The binder, an antibody Fv, covered a surface of β-strands on elongation factor P from Deinococcus deserti. There, leucine, valine and methionine side chains form a small hydrophobic patch among lysines, aspartates and other polar residues. Every structure and binding outcome described here came from computation, and none from measurement.

Target sequence: MISVTELRNGTKVEMDGGLWECLDYSHLKMGRGGAKVVTKFRNMETGSIVDRTFNSGEKLQDIYVEGKKMQYLYKDGADFMFMDMDTFEQVILPPSLVGDAAKFMKENTEVEVAMYGEKALTITLPNQVILKIVETDPGVRGDTVSGGTKPAKLETGAVVQVPLFVEQDTNVKVDTRTGQYLSRA

Starting design: VH: QVQLVQSGAEVKKPGASVKVSCKASGYTFTDDDINWMRQAPGQGLEWMGWIDPKNGETTYADKFQGRVTFTLDTSISTAYMELSRLRSDDTAVYYCARENSKSSDMAFDKWGQGTLVTVSS VL: DVVMTQSPLSLPVTLGQPASISCRSSQSLQKNPSFTFLHWYLQKPGQSPQLLIYLASRRFWGVPDRFSGSGSGTDFTLKISRVEAEDVGVYYCMQESEAPFTFGQGTKLEIK

Numbering is sequential along each chain, not by an antibody scheme. In the starting model, heavy-chain Asp33 and Glu99 paired with target Lys36, while heavy-chain Met106 lay over target Leu28 and Val38. The light chain's CDR-L1 reached across the same patch toward target Asp24 and Lys40.

## Round 1: light-chain 32

Light-chain Asn32→Ser was predicted to strengthen binding. In CDR-L1, the asparagine had hydrogen-bonded to the backbone of target Tyr25. The serine bonded to target Asp24 instead, and nearby light-chain Ser34 gained a bond to target Lys40. A short hydroxyl side chain probably suited the acidic neighbour better, and the substitution was carried forward.

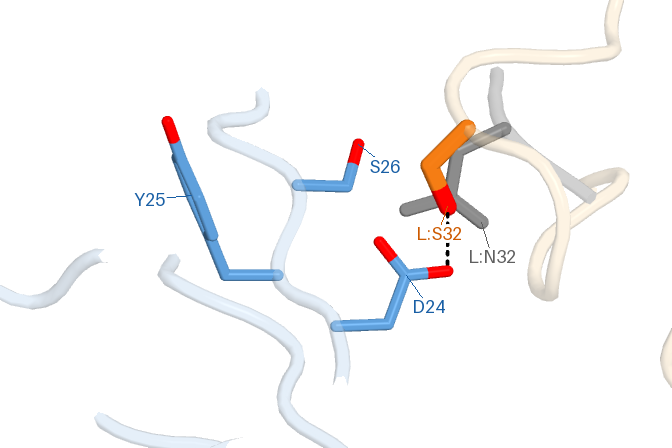
Light-chain Asn32→Ser beside target Asp24, Tyr25 and Ser26, with the old side chain gray, the new one orange and target residues blue. These views use one predicted model apiece and draw its polar contacts as dashes; only those that persist from model to model count as bonds in the text.

## Round 2: heavy-chain 57 and light-chain 99

The heavy-chain Glu57→Lys + light-chain Ala99→Glu variant was about level with the best design so far in predicted binding. Heavy-chain Lys57 reached target Gly33, where the glutamate had made no lasting contact. Light-chain Glu99 gave up the alanine's contact with target Met30 and only grazed target Lys29. The heavy chain gained salt bridges to that lysine but lost one to target Lys36 and a hydrogen bond to target Asn55. Gains and losses may have cancelled, and neither substitution was kept.

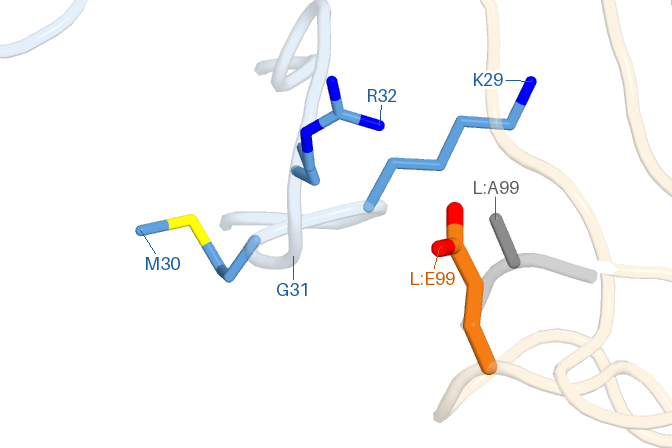
Light-chain Ala99→Glu with target Lys29, Met30, Gly31 and Arg32.

## Round 3: heavy-chain 105

Relative to the best design so far, heavy-chain Asp105→Pro favored complex formation in the model. This CDR-H3 aspartate had only brushed target Thr53, whereas proline rested against target Val38 and Asp51. Heavy-chain Lys54 also gained a salt bridge to target Glu58. A nonpolar ring was plausibly a better neighbour than a carboxylate for both the valine and the target's own acid. Proline was retained.

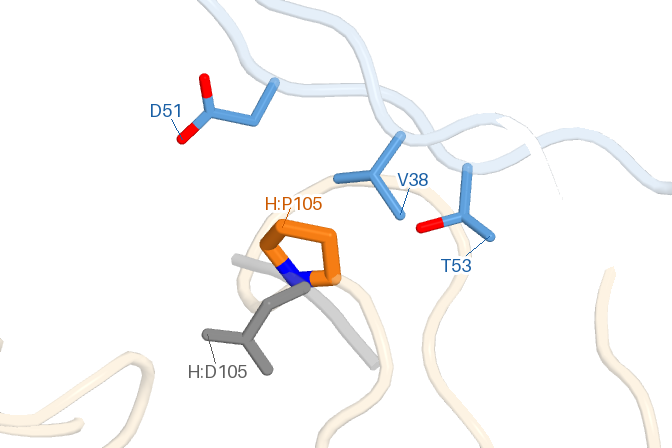
Heavy-chain Asp105→Pro with target Val38, Asp51 and Thr53.

## Round 4: heavy-chain 101

Swapping in heavy-chain Ser101→Arg left an about equally good binder, as computed. Arginine preserved the serine's contact and main-chain hydrogen bond with target Thr53 and added a salt bridge to target Glu58. However, heavy-chain Lys102 came near the like charge of target Arg52, and some packing against target Met30 and Val38 was lost, perhaps offsetting the new ion pair. Serine stayed.

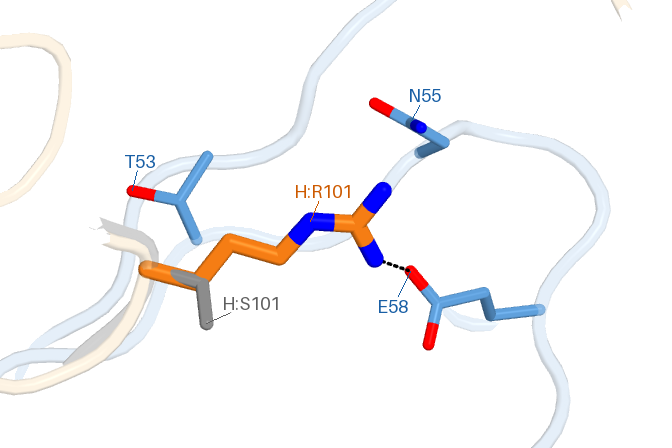
Heavy-chain Ser101→Arg with target Thr53, Asn55 and Glu58.

## Round 5: heavy-chain 101 and light-chain 34

Heavy-chain Ser101→Gly + light-chain Ser34→Gly appeared to impair predicted binding severely. Both glycines kept their backbone hydrogen bonds, but the side-chain contacts disappeared: heavy-chain Ser101 had leaned on target Thr53, and light-chain Ser34 had bonded to target Asp24 and Lys40. Heavy-chain Pro105 also lifted off target Val38. Glycine may have loosened the loops too, though the cost could not be divided between the substitutions. Both were dropped.

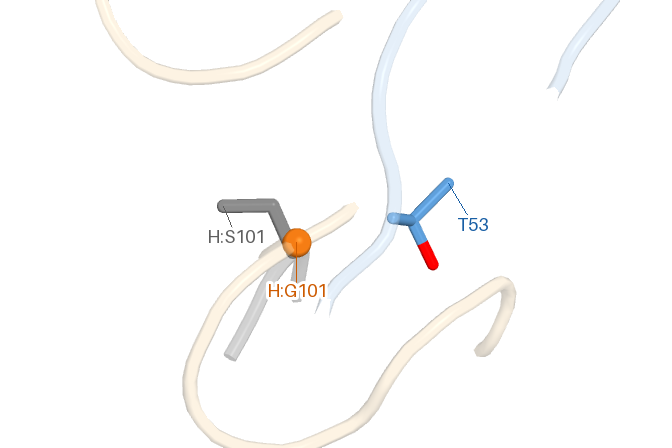
Heavy-chain Ser101→Gly with target Thr53.

## Round 6: light-chain 35

Light-chain Phe35→Val was predicted to weaken binding greatly. The phenyl ring had spread across target Asp24, Val38, Thr39, Lys40 and Asp51. The valine variant could not be placed reliably on the target, so its contacts were unknown. A short, branched side chain presumably could not span what the ring had covered, and it was not kept.

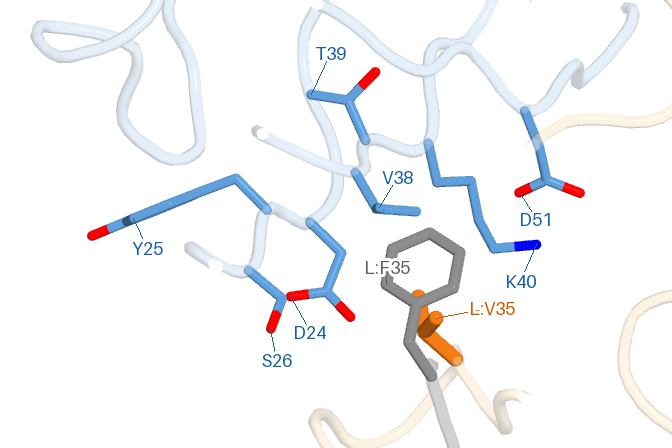
Light-chain Phe35→Val with target residues including Asp24, Val38, Thr39, Lys40 and Asp51.

## Round 7: heavy-chain 101 and light-chain 35

The heavy-chain Ser101→Lys + light-chain Phe35→Tyr variant was a stronger predicted binder than the best design so far. Tyrosine kept most of the phenylalanine's packing and added hydrogen bonds to target Asp51 and the backbone of target Thr39 and Lys40, although light-chain Ser34 lost its bond to that lysine. Heavy-chain Lys101 held on to target Thr53 and formed a salt bridge with target Glu58.

Arginine had made the same bridge without benefit, which pointed toward the tyrosine hydroxyl, but neither substitution was tested alone. Both went forward.

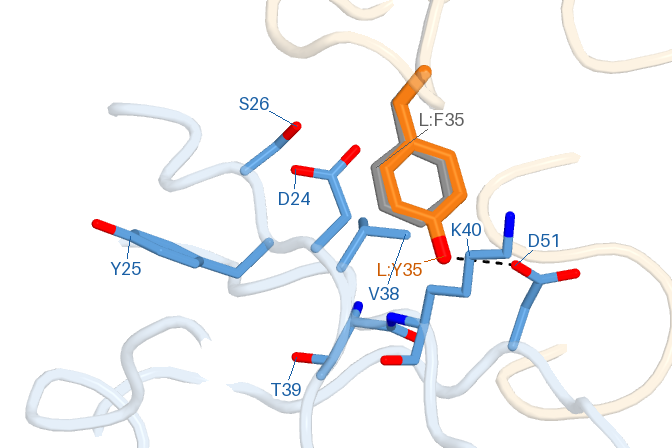
Light-chain Phe35→Tyr with target residues including Val38, Thr39, Lys40 and Asp51.

## Round 8: light-chain 35

Swapping in light-chain Tyr35→Asn gave a weaker binder in the prediction. Asparagine made a hydrogen bond to target Ser26 but surrendered the tyrosine's packing and bonds around target Val38, Thr39, Lys40 and Asp51. Taken with the valine result, this suggested that the site needed an aromatic ring's reach and breadth, which neither small residue supplied. Tyrosine remained.

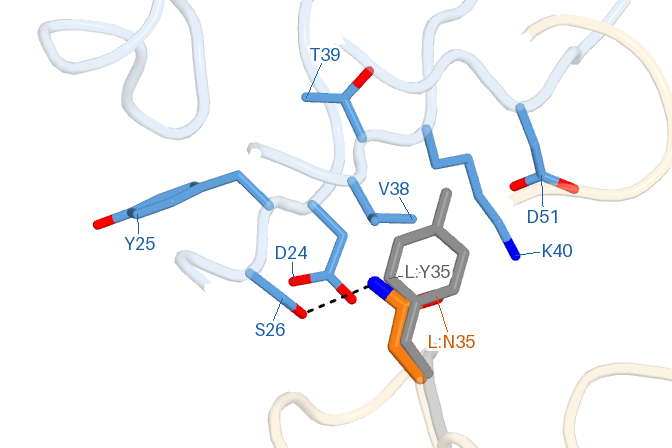
Light-chain Tyr35→Asn with target residues including Ser26, Val38, Thr39, Lys40 and Asp51.

## Round 9: heavy-chain 99 and light-chain 35

Heavy-chain Glu99→Gly + light-chain Tyr35→Phe appeared to impair modelled binding. Glycine removed the glutamate's packing and salt bridge with target Lys36. Phenylalanine still covered the tyrosine's site but lacked its hydrogen bonds, while light-chain Ser34 regained its bond to target Lys40. Either loss of polar contacts could have accounted for the decline, and the pair was set aside.

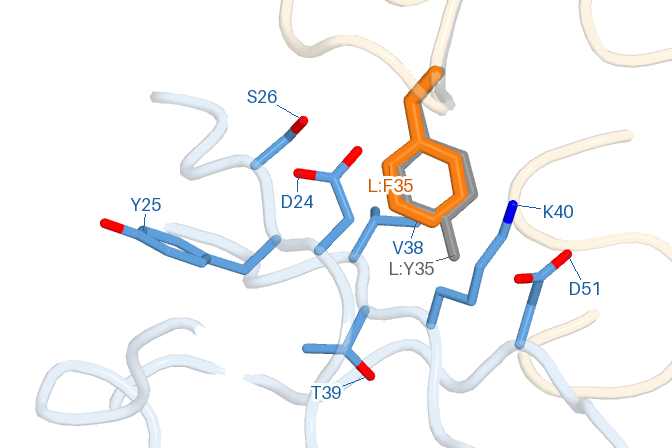
Light-chain Tyr35→Phe with target residues including Asp24, Val38, Thr39, Lys40 and Asp51.

## Round 10: heavy-chain 33 and light-chain 37

Heavy-chain Asp33→Glu + light-chain Phe37→Asn sharply weakened computed binding. The longer acid in CDR-H1 kept the salt bridge to target Lys36 and the hydrogen bond to target Asn55. Light-chain Phe37 had covered target Ser26, Leu28 and Val38, of which asparagine reached only the leucine, and heavy-chain Met106 lost contact with that same leucine. Poorer cover of the hydrophobic patch seemed the likelier cause, though it was not isolated. Neither substitution was kept.

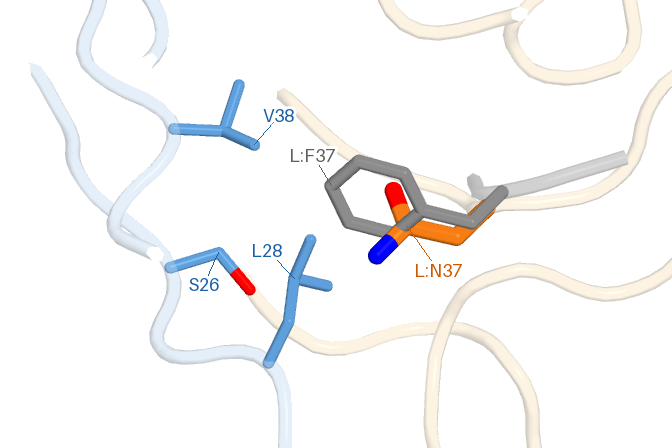
Light-chain Phe37→Asn with target Ser26, Leu28 and Val38.

## Round 11: light-chain 34

The light-chain Ser34→Leu variant was predicted to bind far more weakly than the best design so far. Leucine still touched target Asp24, but the serine's side-chain and backbone hydrogen bonds to it were gone. Light-chain Ser32 also lost its bond to that aspartate, and light-chain Tyr35 its bond to the backbone of target Lys40. A bulky nonpolar group apparently disturbed the loop's wider polar network, and serine stayed.

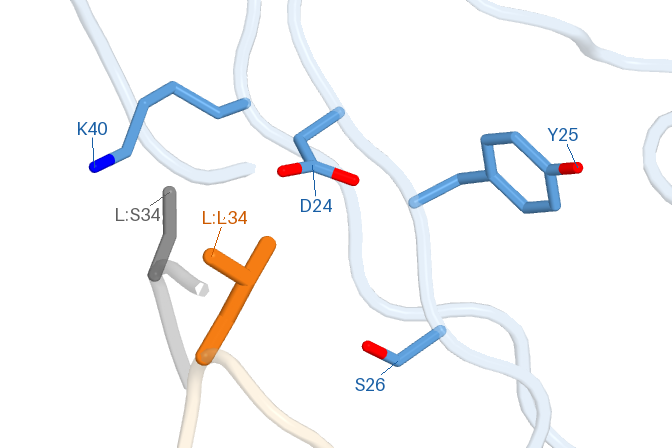
Light-chain Ser34→Leu with target Asp24, Tyr25, Ser26 and Lys40.

## Round 12: light-chain 96

Relative to the best design so far, light-chain Glu96→Ser was predicted to favor complex formation. Both side chains at this CDR-L3 position only skimmed target Leu28 and Met30, so direct contacts did not explain the gain. Removing a charge near hydrophobic residues may have helped, as may the loss of a close approach between heavy-chain Lys102 and target Arg52. The substitution was carried forward.

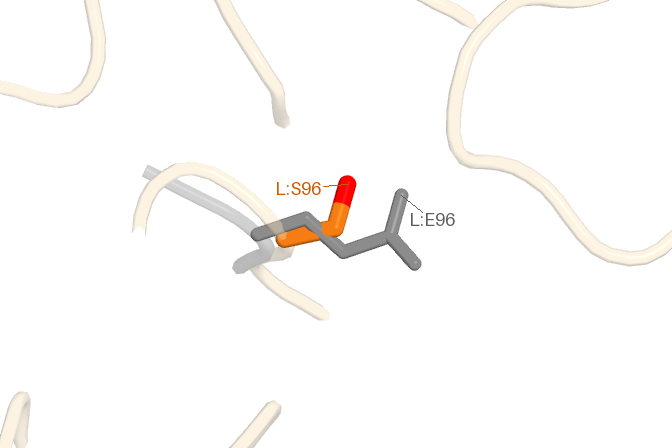
Light-chain Glu96→Ser, with no target residue close enough to be drawn.

## Round 13: heavy-chain 59

Swapping in heavy-chain Thr59→Phe left predicted affinity about where it was. The CDR-H2 threonine had scarcely reached target Met30, whereas the ring lay against target Met30, Arg32 and Gly34. Meanwhile, heavy-chain Lys101 came near the like charge of target Lys36. The extra packing was either worth little or offset, and it was not adopted.

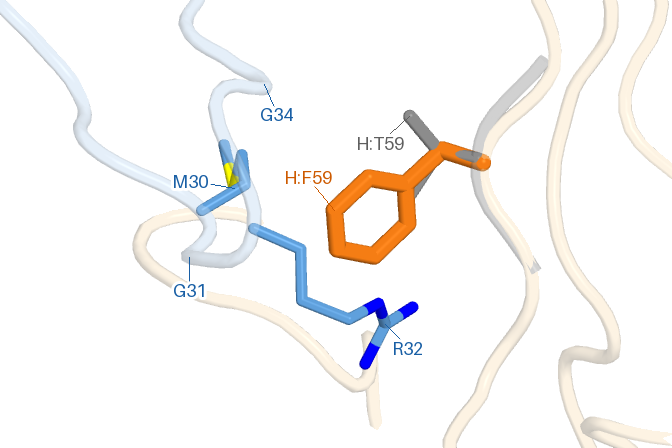
Heavy-chain Thr59→Phe with target Met30, Gly31, Arg32 and Gly34.

## Round 14: light-chain 33

Light-chain Pro33→Glu appeared to have little effect on computed binding. Proline had made only glancing contact with target Asp24, and the glutamate variant formed a backbone hydrogen bond to it. With the flanking light-chain serines already engaging that aspartate, another bond may have had little to add. Proline was left in place.

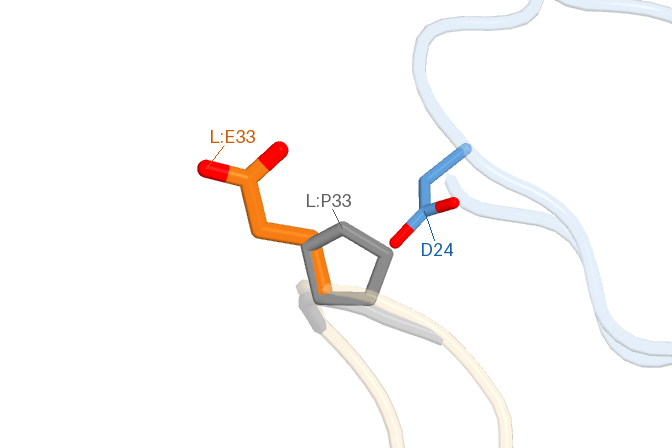
Light-chain Pro33→Glu with target Asp24.

## Round 15: light-chain 98

Light-chain Glu98→Arg left modelled binding essentially unchanged. Glutamate and arginine alike made only marginal contact with target Lys29 and Met30. Indifference to a charge reversal near a lysine suggested that this side chain took little part in the interface. The substitution was not kept.

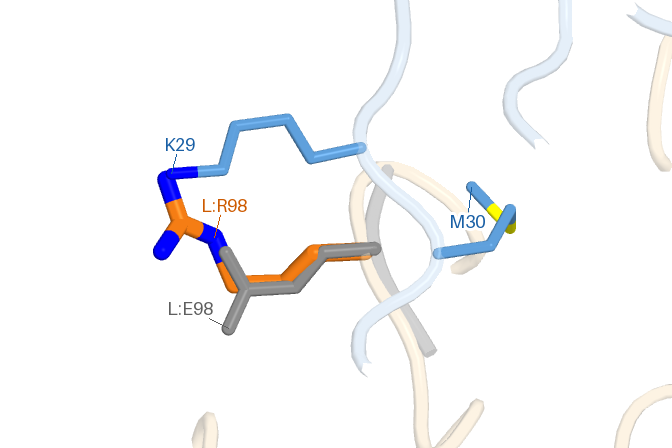
Light-chain Glu98→Arg with target Lys29 and Met30.

## Round 16: heavy-chain 103 and light-chain 58

The heavy-chain Ser103→Lys + light-chain Arg58→Gly variant was much like the best design so far in predicted binding. The serine had grazed target Asp51 and the CDR-L2 arginine had formed a salt bridge with it, while neither replacement made a lasting contact. That bridge seemed dispensable, at least in this pairing, perhaps because exposed ion pairs compete with water. Neither substitution went forward.

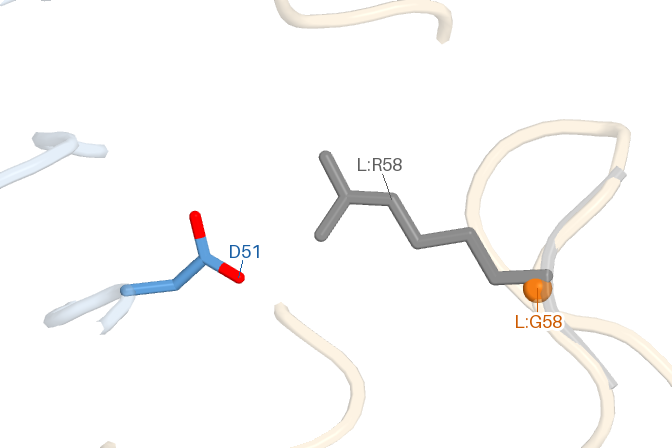
Light-chain Arg58→Gly with target Asp51.

## Round 17: heavy-chain 59 and 102

Relative to the best design so far, heavy-chain Thr59→Val + heavy-chain Lys102→Tyr seemed to leave modelled complex formation unaffected. Valine made fuller contact with target Met30 than threonine had. Tyrosine lay against target Arg52, as the lysine had, but gave up a salt bridge to target Asp16. The effects may have been small or mutually cancelling, and neither substitution was retained.

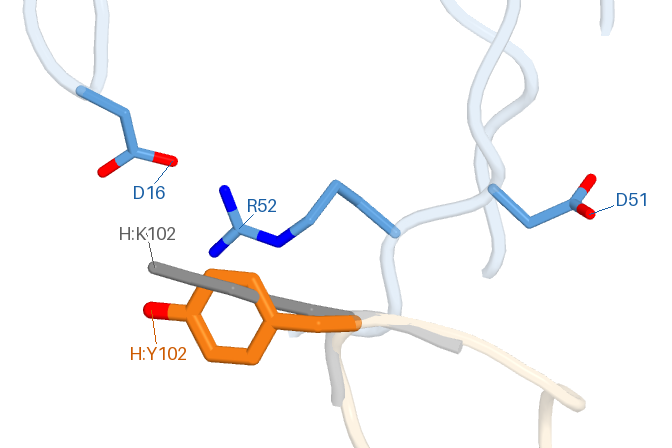
Heavy-chain Lys102→Tyr with target Asp16, Asp51 and Arg52.

## The design and its interface

The best design overall came from round 12 and ranked far above the start in predicted binding. It carried heavy-chain Ser101→Lys + Asp105→Pro and light-chain Asn32→Ser + Phe35→Tyr + Glu96→Ser.

Final design: VH: QVQLVQSGAEVKKPGASVKVSCKASGYTFTDDDINWMRQAPGQGLEWMGWIDPKNGETTYADKFQGRVTFTLDTSISTAYMELSRLRSDDTAVYYCARENKKSSPMAFDKWGQGTLVTVSS VL: DVVMTQSPLSLPVTLGQPASISCRSSQSLQKSPSYTFLHWYLQKPGQSPQLLIYLASRRFWGVPDRFSGSGSGTDFTLKISRVEAEDVGVYYCMQSSEAPFTFGQGTKLEIK

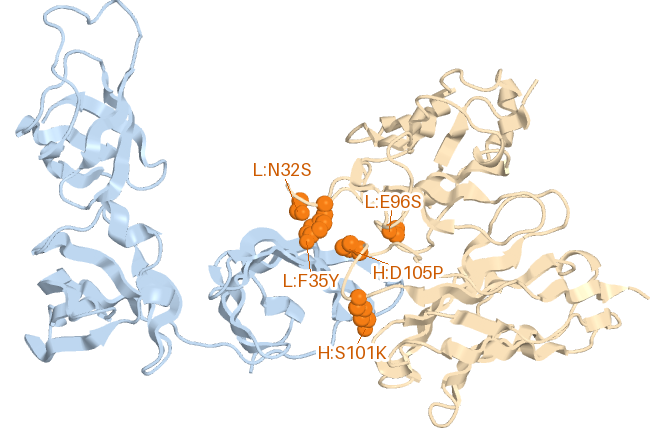
The whole final complex, with the target pale blue, the binder pale orange and side chains that differ from the start as orange spheres.

The predictions favored a CDR-L1 that combined small hydroxyl residues with aromatic rings. Light-chain Ser32 and Ser34 hydrogen-bonded to target Asp24, light-chain Tyr35 supplied packing and hydrogen bonds around target Thr39, Lys40 and Asp51, and light-chain Phe37 covered target Leu28 and Val38. Near that hydrophobic patch, uncharged residues were preferred to acids: proline at heavy-chain 105 and serine at light-chain 96.

The favored heavy chain also held target Lys36 with Asp33 and Glu99 and laid its Met106 on the patch, while its Lys101 paired with the backbone of target Thr53 and reached target Glu58. Support for these rested on contacts and paired substitutions, so their individual worth was less certain.

The models offered little reward for extra bulk at heavy-chain 59 or altered charge at light-chain 33 and 98. They argued most directly against a small residue at light-chain 35 or a bulky nonpolar one at light-chain 34. On the evidence of pairs, they also favored keeping the ring at light-chain 37 and avoiding glycine at heavy-chain 99, heavy-chain 101 and light-chain 34.